Biochemist: The target is a globin domain-containing protein from Rhabditida, possibly a single domain of it, and the binder is a 67-residue minibinder.

Target sequence: MVNVDGLKKHASQYKMGKDTVTEYHKQLFKKHPEMADHYGADGIDPDRLGASQKFVMFGSAELQYFFQLPGAFGEDRKWRSALSNFKEQYSDVGVPLSEFYKVTDAFLAAMEKNAGGVSAEQKKDWEELLTKAYNDMKSWKWF

Starting binder: QNYLRRFSRYSRERLEQKDAQYKKILALEAMMKELREKGKGSEAFKKPLEKLEKEYDEAWKELMKLF

Modelled complex:
Amino acid sequence: MVNVDGLKKHASQYKMGKDTVTEYHKQLFKKHPEMADHYGADGIDPDRLGASQKFVMFGSAELQYFFQLPGAFGEDRKWRSALSNFKEQYSDVGVPLSEFYKVTDAFLAAMEKNAGGVSAEQKKDWEELLTKAYNDMKSWKWF
Amino acid sequence: QNYLRRFSRYSRERLEQKDAQYKKILALEAMMKELREKGKGSEAFKKPLEKLEKEYDEAWKELMKLF
């Protein structure tokens, strides 16, 4: 059972700045280098993404889309609407939505660094939430 | 502006709001940097710097709301 209130609190602890809002993509490209091509970032040093206005905006948007998920969990219309933000963002950037399963370890690494760490319970709950997100989008035939 | 093309589902008006908000964040960063350099830990600059830091945090929250 996902502790929605615990995840909402965890998201609220995320420290904002140019380097922190781009941490997710830094971790994504370090852990899954093939993803960099989808974002037009192959050959870009992941440690310098915070200097890119493009990645500051991508990071701000995708962090917001992650942070909205706990509050949408348990209400089908809100859940589908929240996930459509990822669908539309991935389409706009050129990322296949089937790649969404790669986000979890990168997101948790960003939370570990910039949201005061990740407890065992927080890790379990984020993993369950994001696994459900992937499975639901697949069951809806969005990919 | 390359990033604006990657947010094509938003209206032009919404995209301009995002850009304006980001420019506000950059202006606050510049003011904080200058105040930190000139203040060098002086008590006279402590309260003005704390105010800017709060405005910076609020500016990021406002940017996030646009997505």
């Amino acid at each position: 059972m996902v502790n929605v209130d615990g995840l909402k609190k965890h998201a609220s602890q995320y420290k904002m700045g140019k380097d922190t809002v781009t941490e997710y993509h830094k971790q994504l490209f370090k852990k899954h280098p093939e993803m960099a091509d989808h974002y037009g970032a192959d050959g870009i040093d992941p440690d310098r993404l915070g200097a890119s206005q493009k990645f500051v905006m991508f990071g701000s948007a995708e962090l917001q889309y992650f942070f909205q998920l706990p509050g949408a969990f348990g209400e089908d219309r809100k859940w589908r609407s929240a996930l459509s933000n990822f669908k539309e963002q991935y389409s706009d950037v050129g990322v296949p939505l089937s790649e969404f399963y790669k986000v979890t370890d990168a997101f948790l690494a960003a939370m570990e660094k910039n949201a005061g760490g990740v407890s065992a319970e927080q890790k379990k709950d984020w993993e369950e939430l994001l696994t459900k997100a992937y499975n639901d989008m697949k069951s809806w035939k969005w990919f | 502006q390359n990033y604006l093309r990657r947010f094509s589902r938003y209206s032009r008006e919404r995209l301009e709001q995002k850009d304006a908000q980001y420019k506000k964040i950059l202006a606050l960063e510049a003011m904080m940097k200058e105040l930190r350099e000139k203040g060098k830990g002086s008590e006279a600059f402590k309260k003005p710097l704390e105010k800017l830091e709060k405005e910076y945090d609020e500016a990021w929250k406002e940017l996030m709301k646009l997505f």

What does the site look like?

Structural biologist: It is mostly helical. Target Met16, Val21, Val56, Met57, Phe58 and Ala61 offer nonpolar surface, alongside charged Lys18, Lys54, Glu88 and Asp92. The binder meets it with Tyr22 from helix 1, Trp60 and Met64 from helix 2, and its terminal Phe67. All the structures and binding effects here are computed, and only experiments could confirm them.

Biochemist: With the starting binder as the current lead, what does Gln1Val do?

Structural biologist: Predicted affinity is about unchanged. Neither glutamine nor valine makes a lasting target contact from the tip of the binder's N-terminal loop, so Gln1 stays.

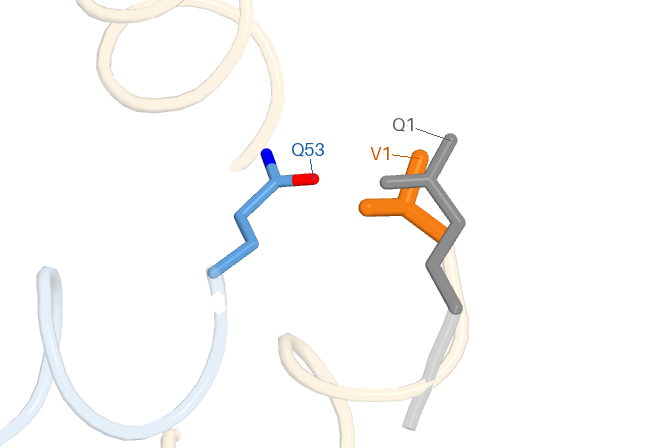
Binder Gln1Val near target Gln53, with the old side chain gray, the new one orange and target residues blue. Here and below, any dashes link polar atoms that lie close in one sampled model; the text counts only contacts that most of the models share.

Biochemist: And Asp19Gln, in helix 1?

Structural biologist: It scores level with the current lead and is not kept. Binder Asp19 hydrogen-bonds to target Gln53, while glutamine finds no steady partner. That suggests the bond contributes little.

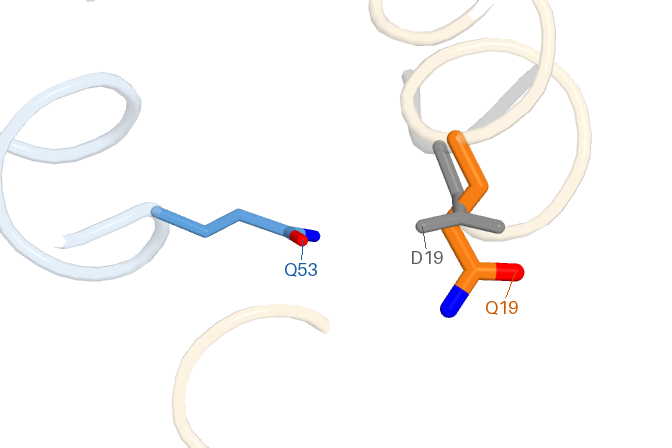
Binder Asp19Gln with target Gln53.

Biochemist: What about Leu26Gly, further along that helix?

Structural biologist: Predicted affinity falls. Leucine only grazes target Lys18, and glycine has no stable contact. Elsewhere, despite new hydrogen bonds, binder Tyr22 loses its packing on target Gln53 and Val56, and binder Trp60 also leaves Val56. Glycine tends to destabilize helices, so Leu26 may help hold those rings in place.

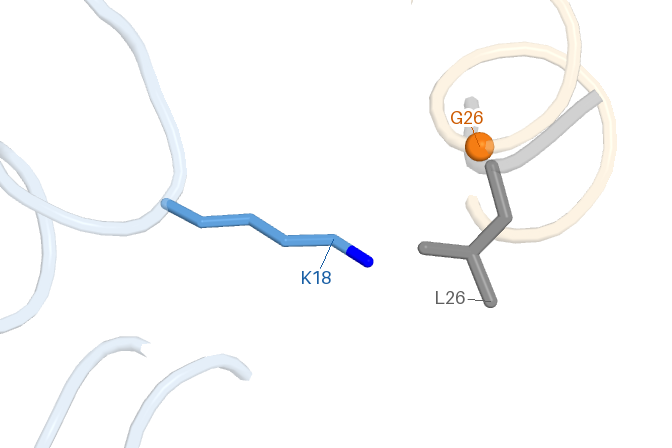
Binder Leu26Gly with target Lys18.

Biochemist: How does Lys65Leu in helix 2 fare?

Structural biologist: The calculation has no real preference, so lysine remains. It has no regular target partner, and leucine merely brushes target Gln64. Binder Leu63 gains packing on target Ser60, without evident benefit.

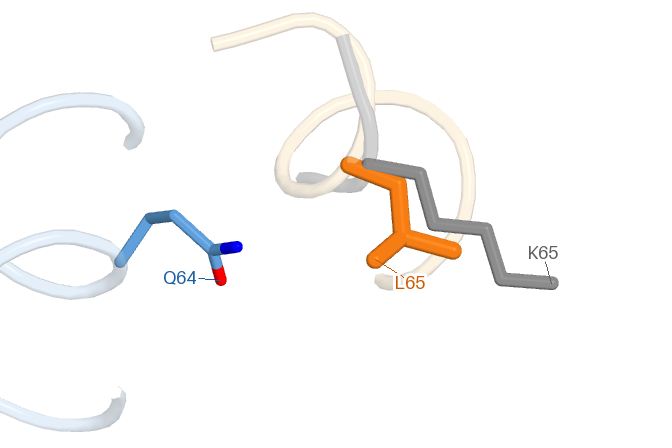
Binder Lys65Leu with target Gln64.

Biochemist: What happens with Phe67Ser at the binder's C-terminus?

Structural biologist: Predicted affinity holds about steady. The ring lies against target Met57, Ser60, Ala61 and Gln64. Serine keeps the Ala61 contact and adds a backbone hydrogen bond to target Tyr65, which may offset the lost packing. Phenylalanine stays, though it appears dispensable in this design.

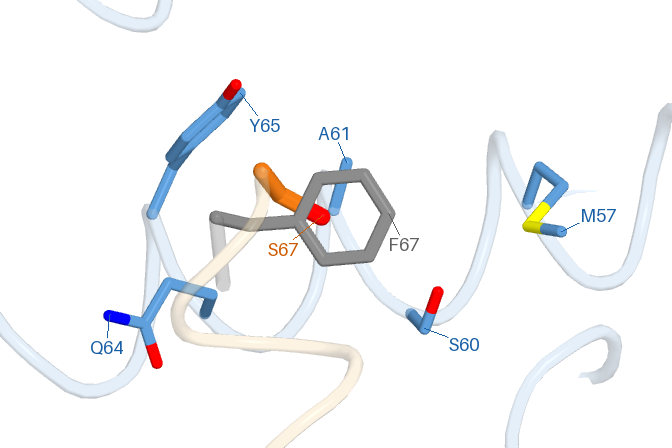
Binder Phe67Ser with target Met57, Ser60, Ala61, Gln64 and Tyr65.

Biochemist: And Arg6Asn + Lys65Ser together?

Structural biologist: That variant scores above the current lead and replaces it. In the binder's N-terminal loop, Arg6 only skims target Gln89 and Asp92, whereas Asn6 packs against target Phe58. Binder Ser65 lightly touches target Gln64, and binder Leu63 gains contact with target Ser60. The shorter residue at position 6 may seat the loop better, but neither substitution is tested alone, so the credit belongs to the pair.

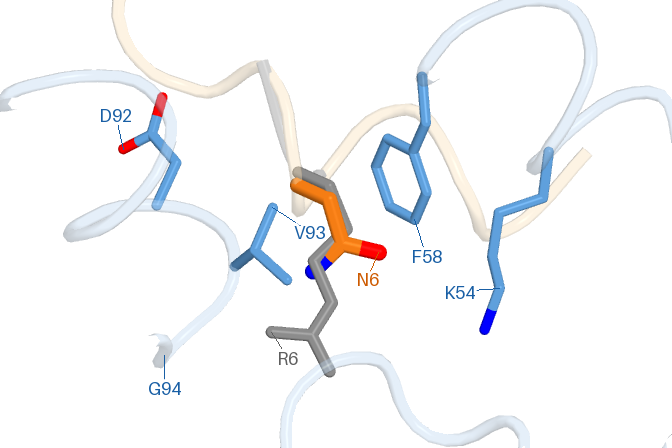
Binder Arg6Asn with target Lys54, Phe58, Asp92, Val93 and Gly94.

Biochemist: From there, what does Phe7Ile + Asp19Phe do?

Structural biologist: Predicted affinity decreases. Binder Phe7, in the same loop, rests on target Met57, Phe58 and Gln89, and isoleucine holds none of them. The new Phe19 reaches target Met57 in place of the hydrogen bond to Gln53, while binder Tyr3 loses both of those target residues. A branched side chain may be a poor replacement for the flat ring at 7, though the bulk at 19 could also be responsible.

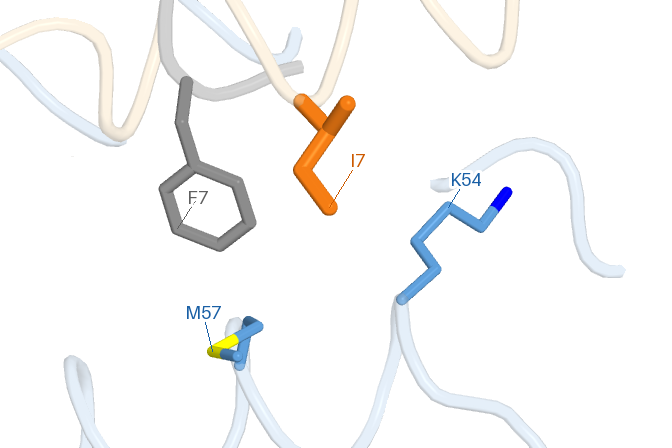
Binder Phe7Ile with target Lys54 and Met57, the old binder laid onto the new pose.

Biochemist: What about Trp60Leu + Phe67Tyr?

Structural biologist: It is strongly disfavored by the calculation. In the current lead, binder Trp60 spans target Met16, Gly17, Lys18, Val21 and Val56, and binder Phe67 covers target Met57, Ser60, Ala61 and Tyr65. The variant cannot be placed reliably, so its contacts are unknown. Since position 67 tolerates serine, I suspect the loss of the broad indole, but tyrosine's added hydroxyl could matter too.

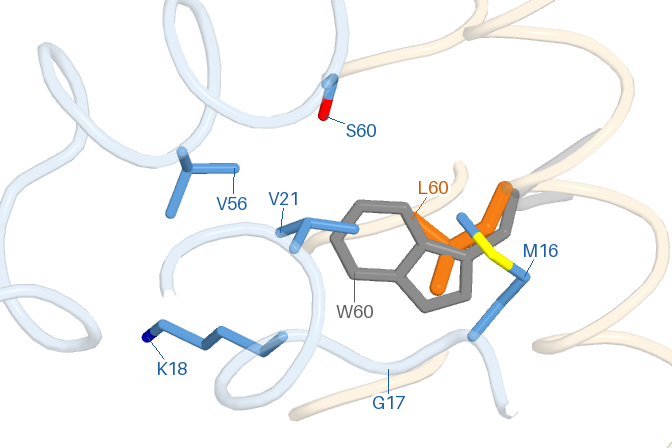
Binder Trp60Leu with target Met16, Gly17, Lys18, Val21, Val56 and Ser60.

Biochemist: How does Lys18Ile, in the binder's helix 1, compare?

Structural biologist: Predicted affinity rises, and this becomes the current lead. Both side chains make only glancing contact with target Met57, so the direct contacts don't explain it. Elsewhere, binder Phe7, Tyr22 and Phe67 gain packing on target Ala61, Lys18 and Gln64, respectively. Binder Tyr3 and Asp19 lose their hydrogen bonds to target Gln53, and binder Leu26 its packing on target Lys18. The binder may be settling into a somewhat different fit.

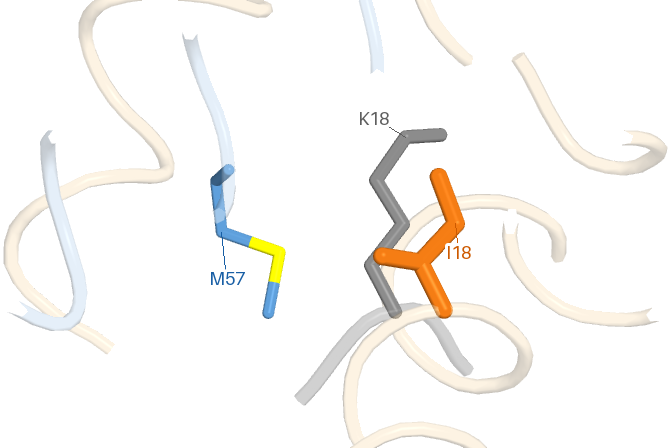
Binder Lys18Ile with target Met57.

Biochemist: And Met64His + Phe67Glu?

Structural biologist: That scores far below the current lead. Binder Met64 nestles among target Met16, Ser60, Leu63, Gln64 and the target's own Phe67, while binder Phe67 covers target Met57, Ser60, Ala61 and Gln64. No trustworthy pose emerges for the variant. A rigid polar ring and a negative charge probably suit this largely nonpolar surface badly, although their effects can't be separated.

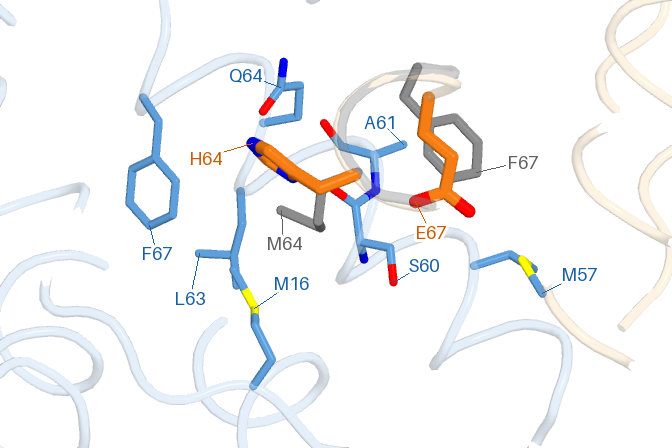
Binder Met64His + Phe67Glu laid onto the earlier design's pose, with target Met16, Met57, Ser60, Ala61, Leu63, Gln64 and Phe67.

Biochemist: What does Arg9Val do in the N-terminal loop?

Structural biologist: There is little change in predicted affinity. Arginine hydrogen-bonds to target Tyr65 and Gln89, lies against Glu88 and Gln89, and forms a salt bridge with Asp92. Valine keeps only the Glu88 packing. Those polar bonds may barely repay the cost of desolvating and ordering a long side chain. Arg9 is retained.

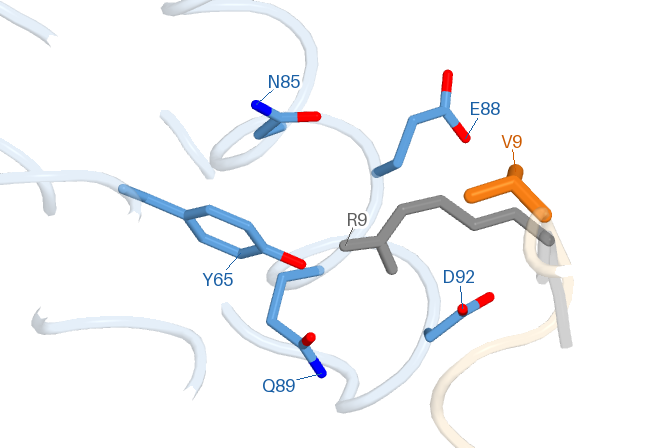
Binder Arg9Val with target Tyr65, Asn85, Glu88, Gln89 and Asp92.

Biochemist: And Ser65Asn?

Structural biologist: It scores about the same, so serine stays. Either residue just brushes target Gln64, consistent with a tolerant position at the edge of the interface.

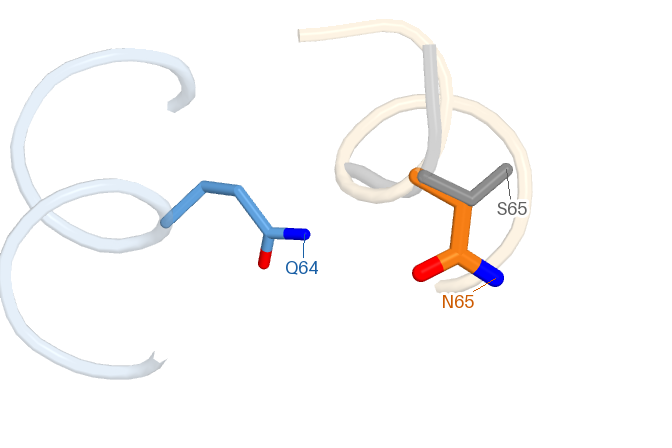
Binder Ser65Asn with target Gln64.

Biochemist: What comes of Arg5Glu?

Structural biologist: It is favored by the calculation and becomes the current lead. Arginine at this loop position has no steady partner, while glutamate forms a salt bridge with target Lys54. Reversing the charge plausibly turns a mismatch with that lysine into an attraction.

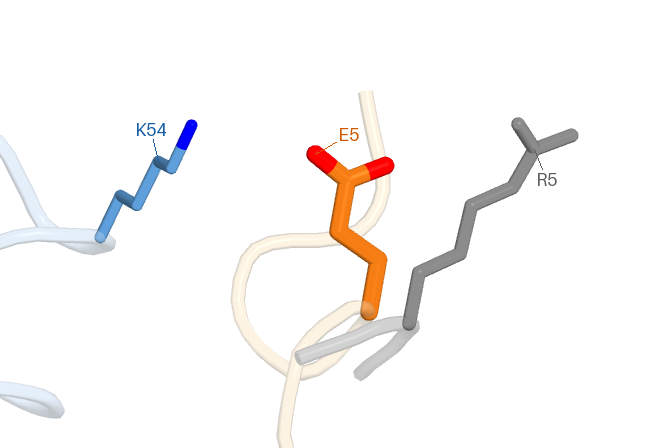
Binder Arg5Glu with target Lys54.

Biochemist: How about Tyr3Thr, nearby?

Structural biologist: Predicted affinity hardly moves, and Tyr3 is kept. Tyrosine leans on target Gln53 and Met57. Threonine gives up Met57, but packs against target Gln53 and Lys54 and hydrogen-bonds to Gln53, apparently an even trade.

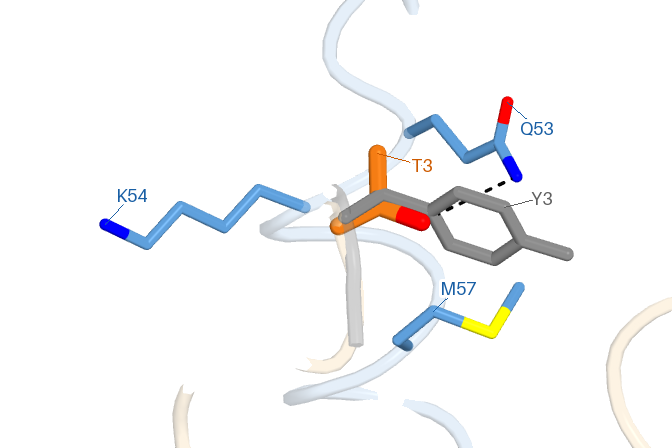
Binder Tyr3Thr with target Gln53, Lys54 and Met57.

Biochemist: And Lys24Tyr in helix 1?

Structural biologist: It is neither favored nor disfavored, and the current lead stands. Neither side chain engages the target, so the added ring seems to have nothing there to cover.

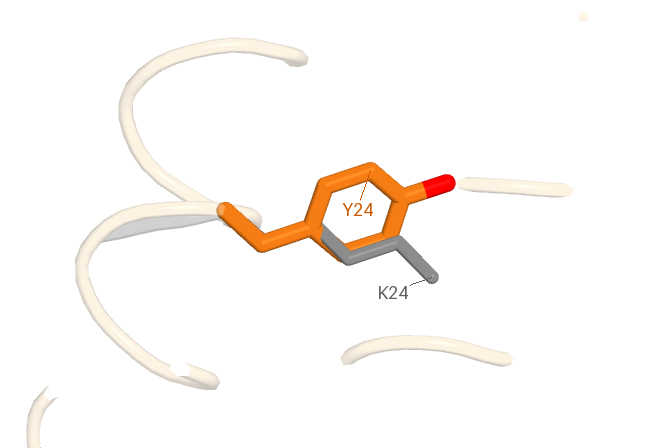
Binder Lys24Tyr, with no target residue close enough to be drawn.

Biochemist: What about Tyr3Phe + Phe67Trp?

Structural biologist: The pair scores on a par with the current lead and is not adopted. Both new rings keep their predecessors' packing partners, and Trp67 adds a hydrogen bond to target Ser60. Binder Ser8 and Asp19 gain hydrogen bonds to target Asp92 and Gln53, respectively. Against that, binder Leu4 leaves target Met57, binder Glu5 loses its salt bridge, and binder Asn6 loses a hydrogen bond to the target Asp92 backbone. Gains and losses may cancel.

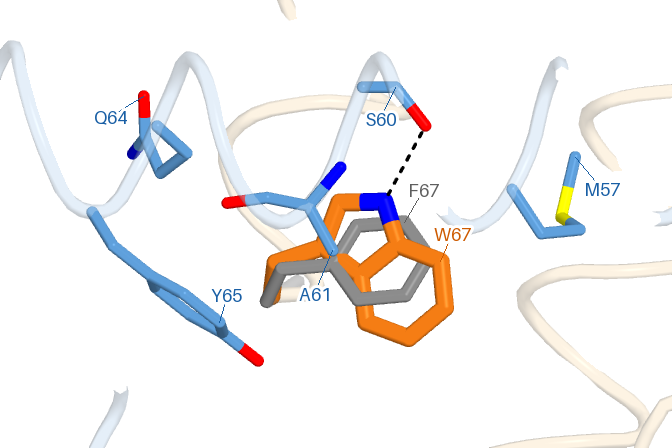
Binder Phe67Trp with target Met57, Ser60, Ala61, Gln64 and Tyr65.

Biochemist: How does Phe7Gln + Arg9Met fare?

Structural biologist: Predicted affinity falls. Binder Phe7 packs against target Met57, Phe58, Ala61 and Gln89, whereas glutamine hydrogen-bonds to Gln89 and touches Asp92. Binder Met9 lies along target Tyr65, Asn85, Glu88 and Gln89 without arginine's polar bonds. Binder Glu5 and Asn6 also lose their contacts, although backbone hydrogen bonds appear elsewhere. Because position 9 tolerates valine, the missing ring is the likelier cause, but that remains an inference.

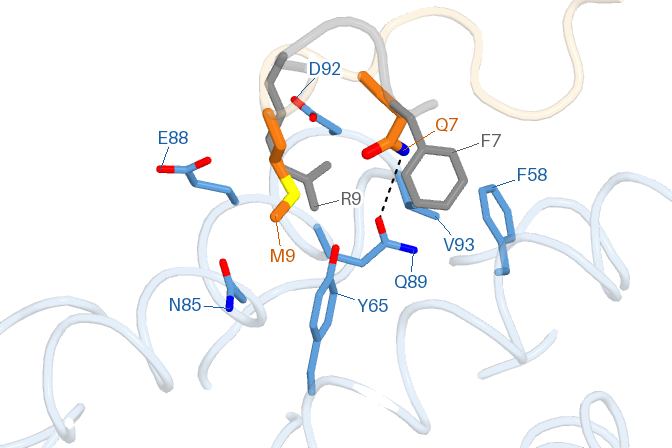
Binder Phe7Gln + Arg9Met with target Phe58, Tyr65, Asn85, Glu88, Gln89, Asp92 and Val93.

Biochemist: And Glu29Asp in helix 1?

Structural biologist: Predicted affinity stays much the same, and Glu29 remains. Glutamate rests against target Lys18, and the shorter aspartate loses that contact, which therefore seems minor.

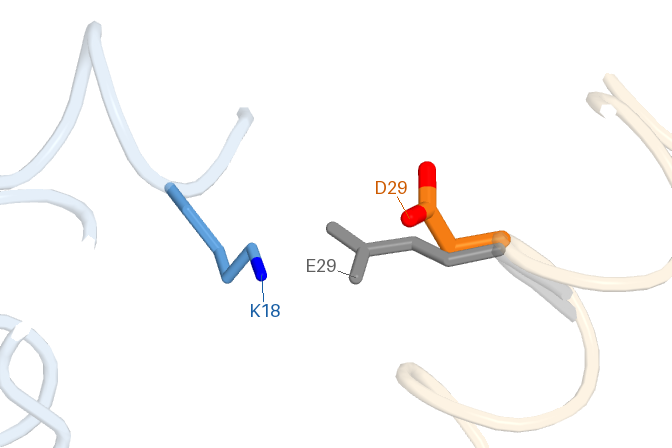
Binder Glu29Asp with target Lys18.

Biochemist: What does Asn6Ser + Phe67Leu do?

Structural biologist: It scores below the current lead. Serine still touches target Phe58 but lacks asparagine's hydrogen bond to the Asp92 backbone. Leucine keeps target Ser60 and Ala61 while losing Met57 and Gln64. Binder Leu63 and Met64 gain contacts, but binder Leu4, Glu5 and Phe7 lose theirs with target Met57, Lys54 and Gln89, respectively. The loop may be less well seated, though neither substitution can be blamed alone.

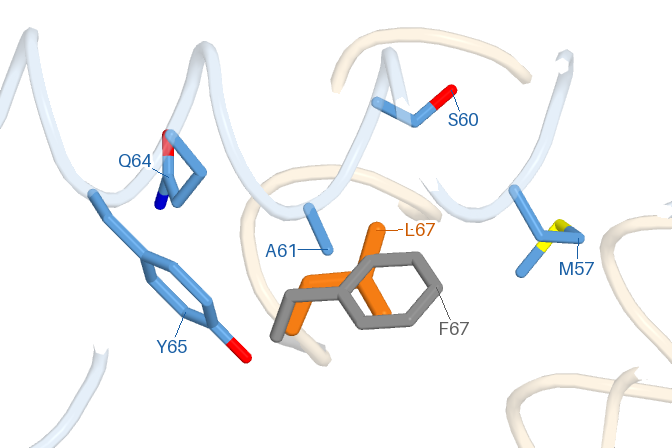
Binder Phe67Leu with target Met57, Ser60, Ala61, Gln64 and Tyr65.

Biochemist: Which design is best overall?

Structural biologist: The one carrying Arg5Glu + Arg6Asn + Lys18Ile + Lys65Ser. It scores far above the starting binder, and its interface is predicted with confidence.

Final binder: QNYLENFSRYSRERLEQIDAQYKKILALEAMMKELREKGKGSEAFKKPLEKLEKEYDEAWKELMSLF

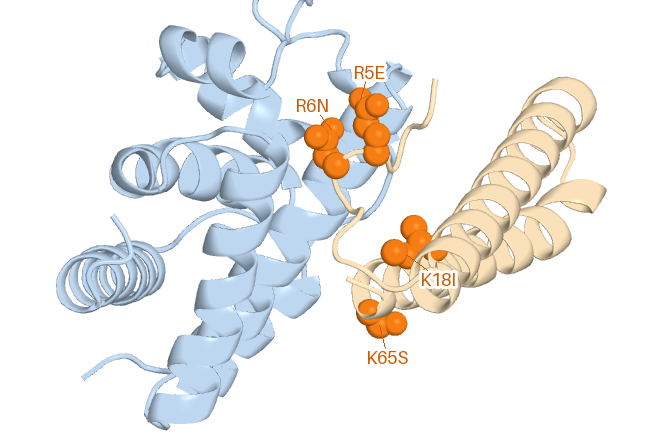
The whole final complex, with the target pale blue, the binder pale orange and the side chains that differ from the start as orange spheres.

Biochemist: So what does this target want from a binder?

Structural biologist: The predictions favor large nonpolar side chains at the core: binder Trp60 over target Met16, Val21 and Val56, binder Met64 beside target Met16 and Leu63, and binder Phe7 on target Met57 and Phe58. The evidence for each comes from paired substitutions. Binder Tyr22 also covers target Val56 and Met57, but is never varied. Binder Phe67 extends the packing, though serine there is tolerated in the starting design.

Around that core, they favor an acidic residue at binder position 5 facing target Lys54, isoleucine over lysine at binder 18, and binder Asn6, against target Phe58 and Asp92, together with binder Ser65. Binder positions 1, 3, 9, 19, 24, 29 and 65 each accept a single substitution with little effect, so a modelled hydrogen bond or salt bridge need not add affinity. The predictions argue against glycine at binder position 26, and against combinations that remove the rings at 7 or 60, shrink both 6 and 67, or put polar and charged groups at 64 and 67 together.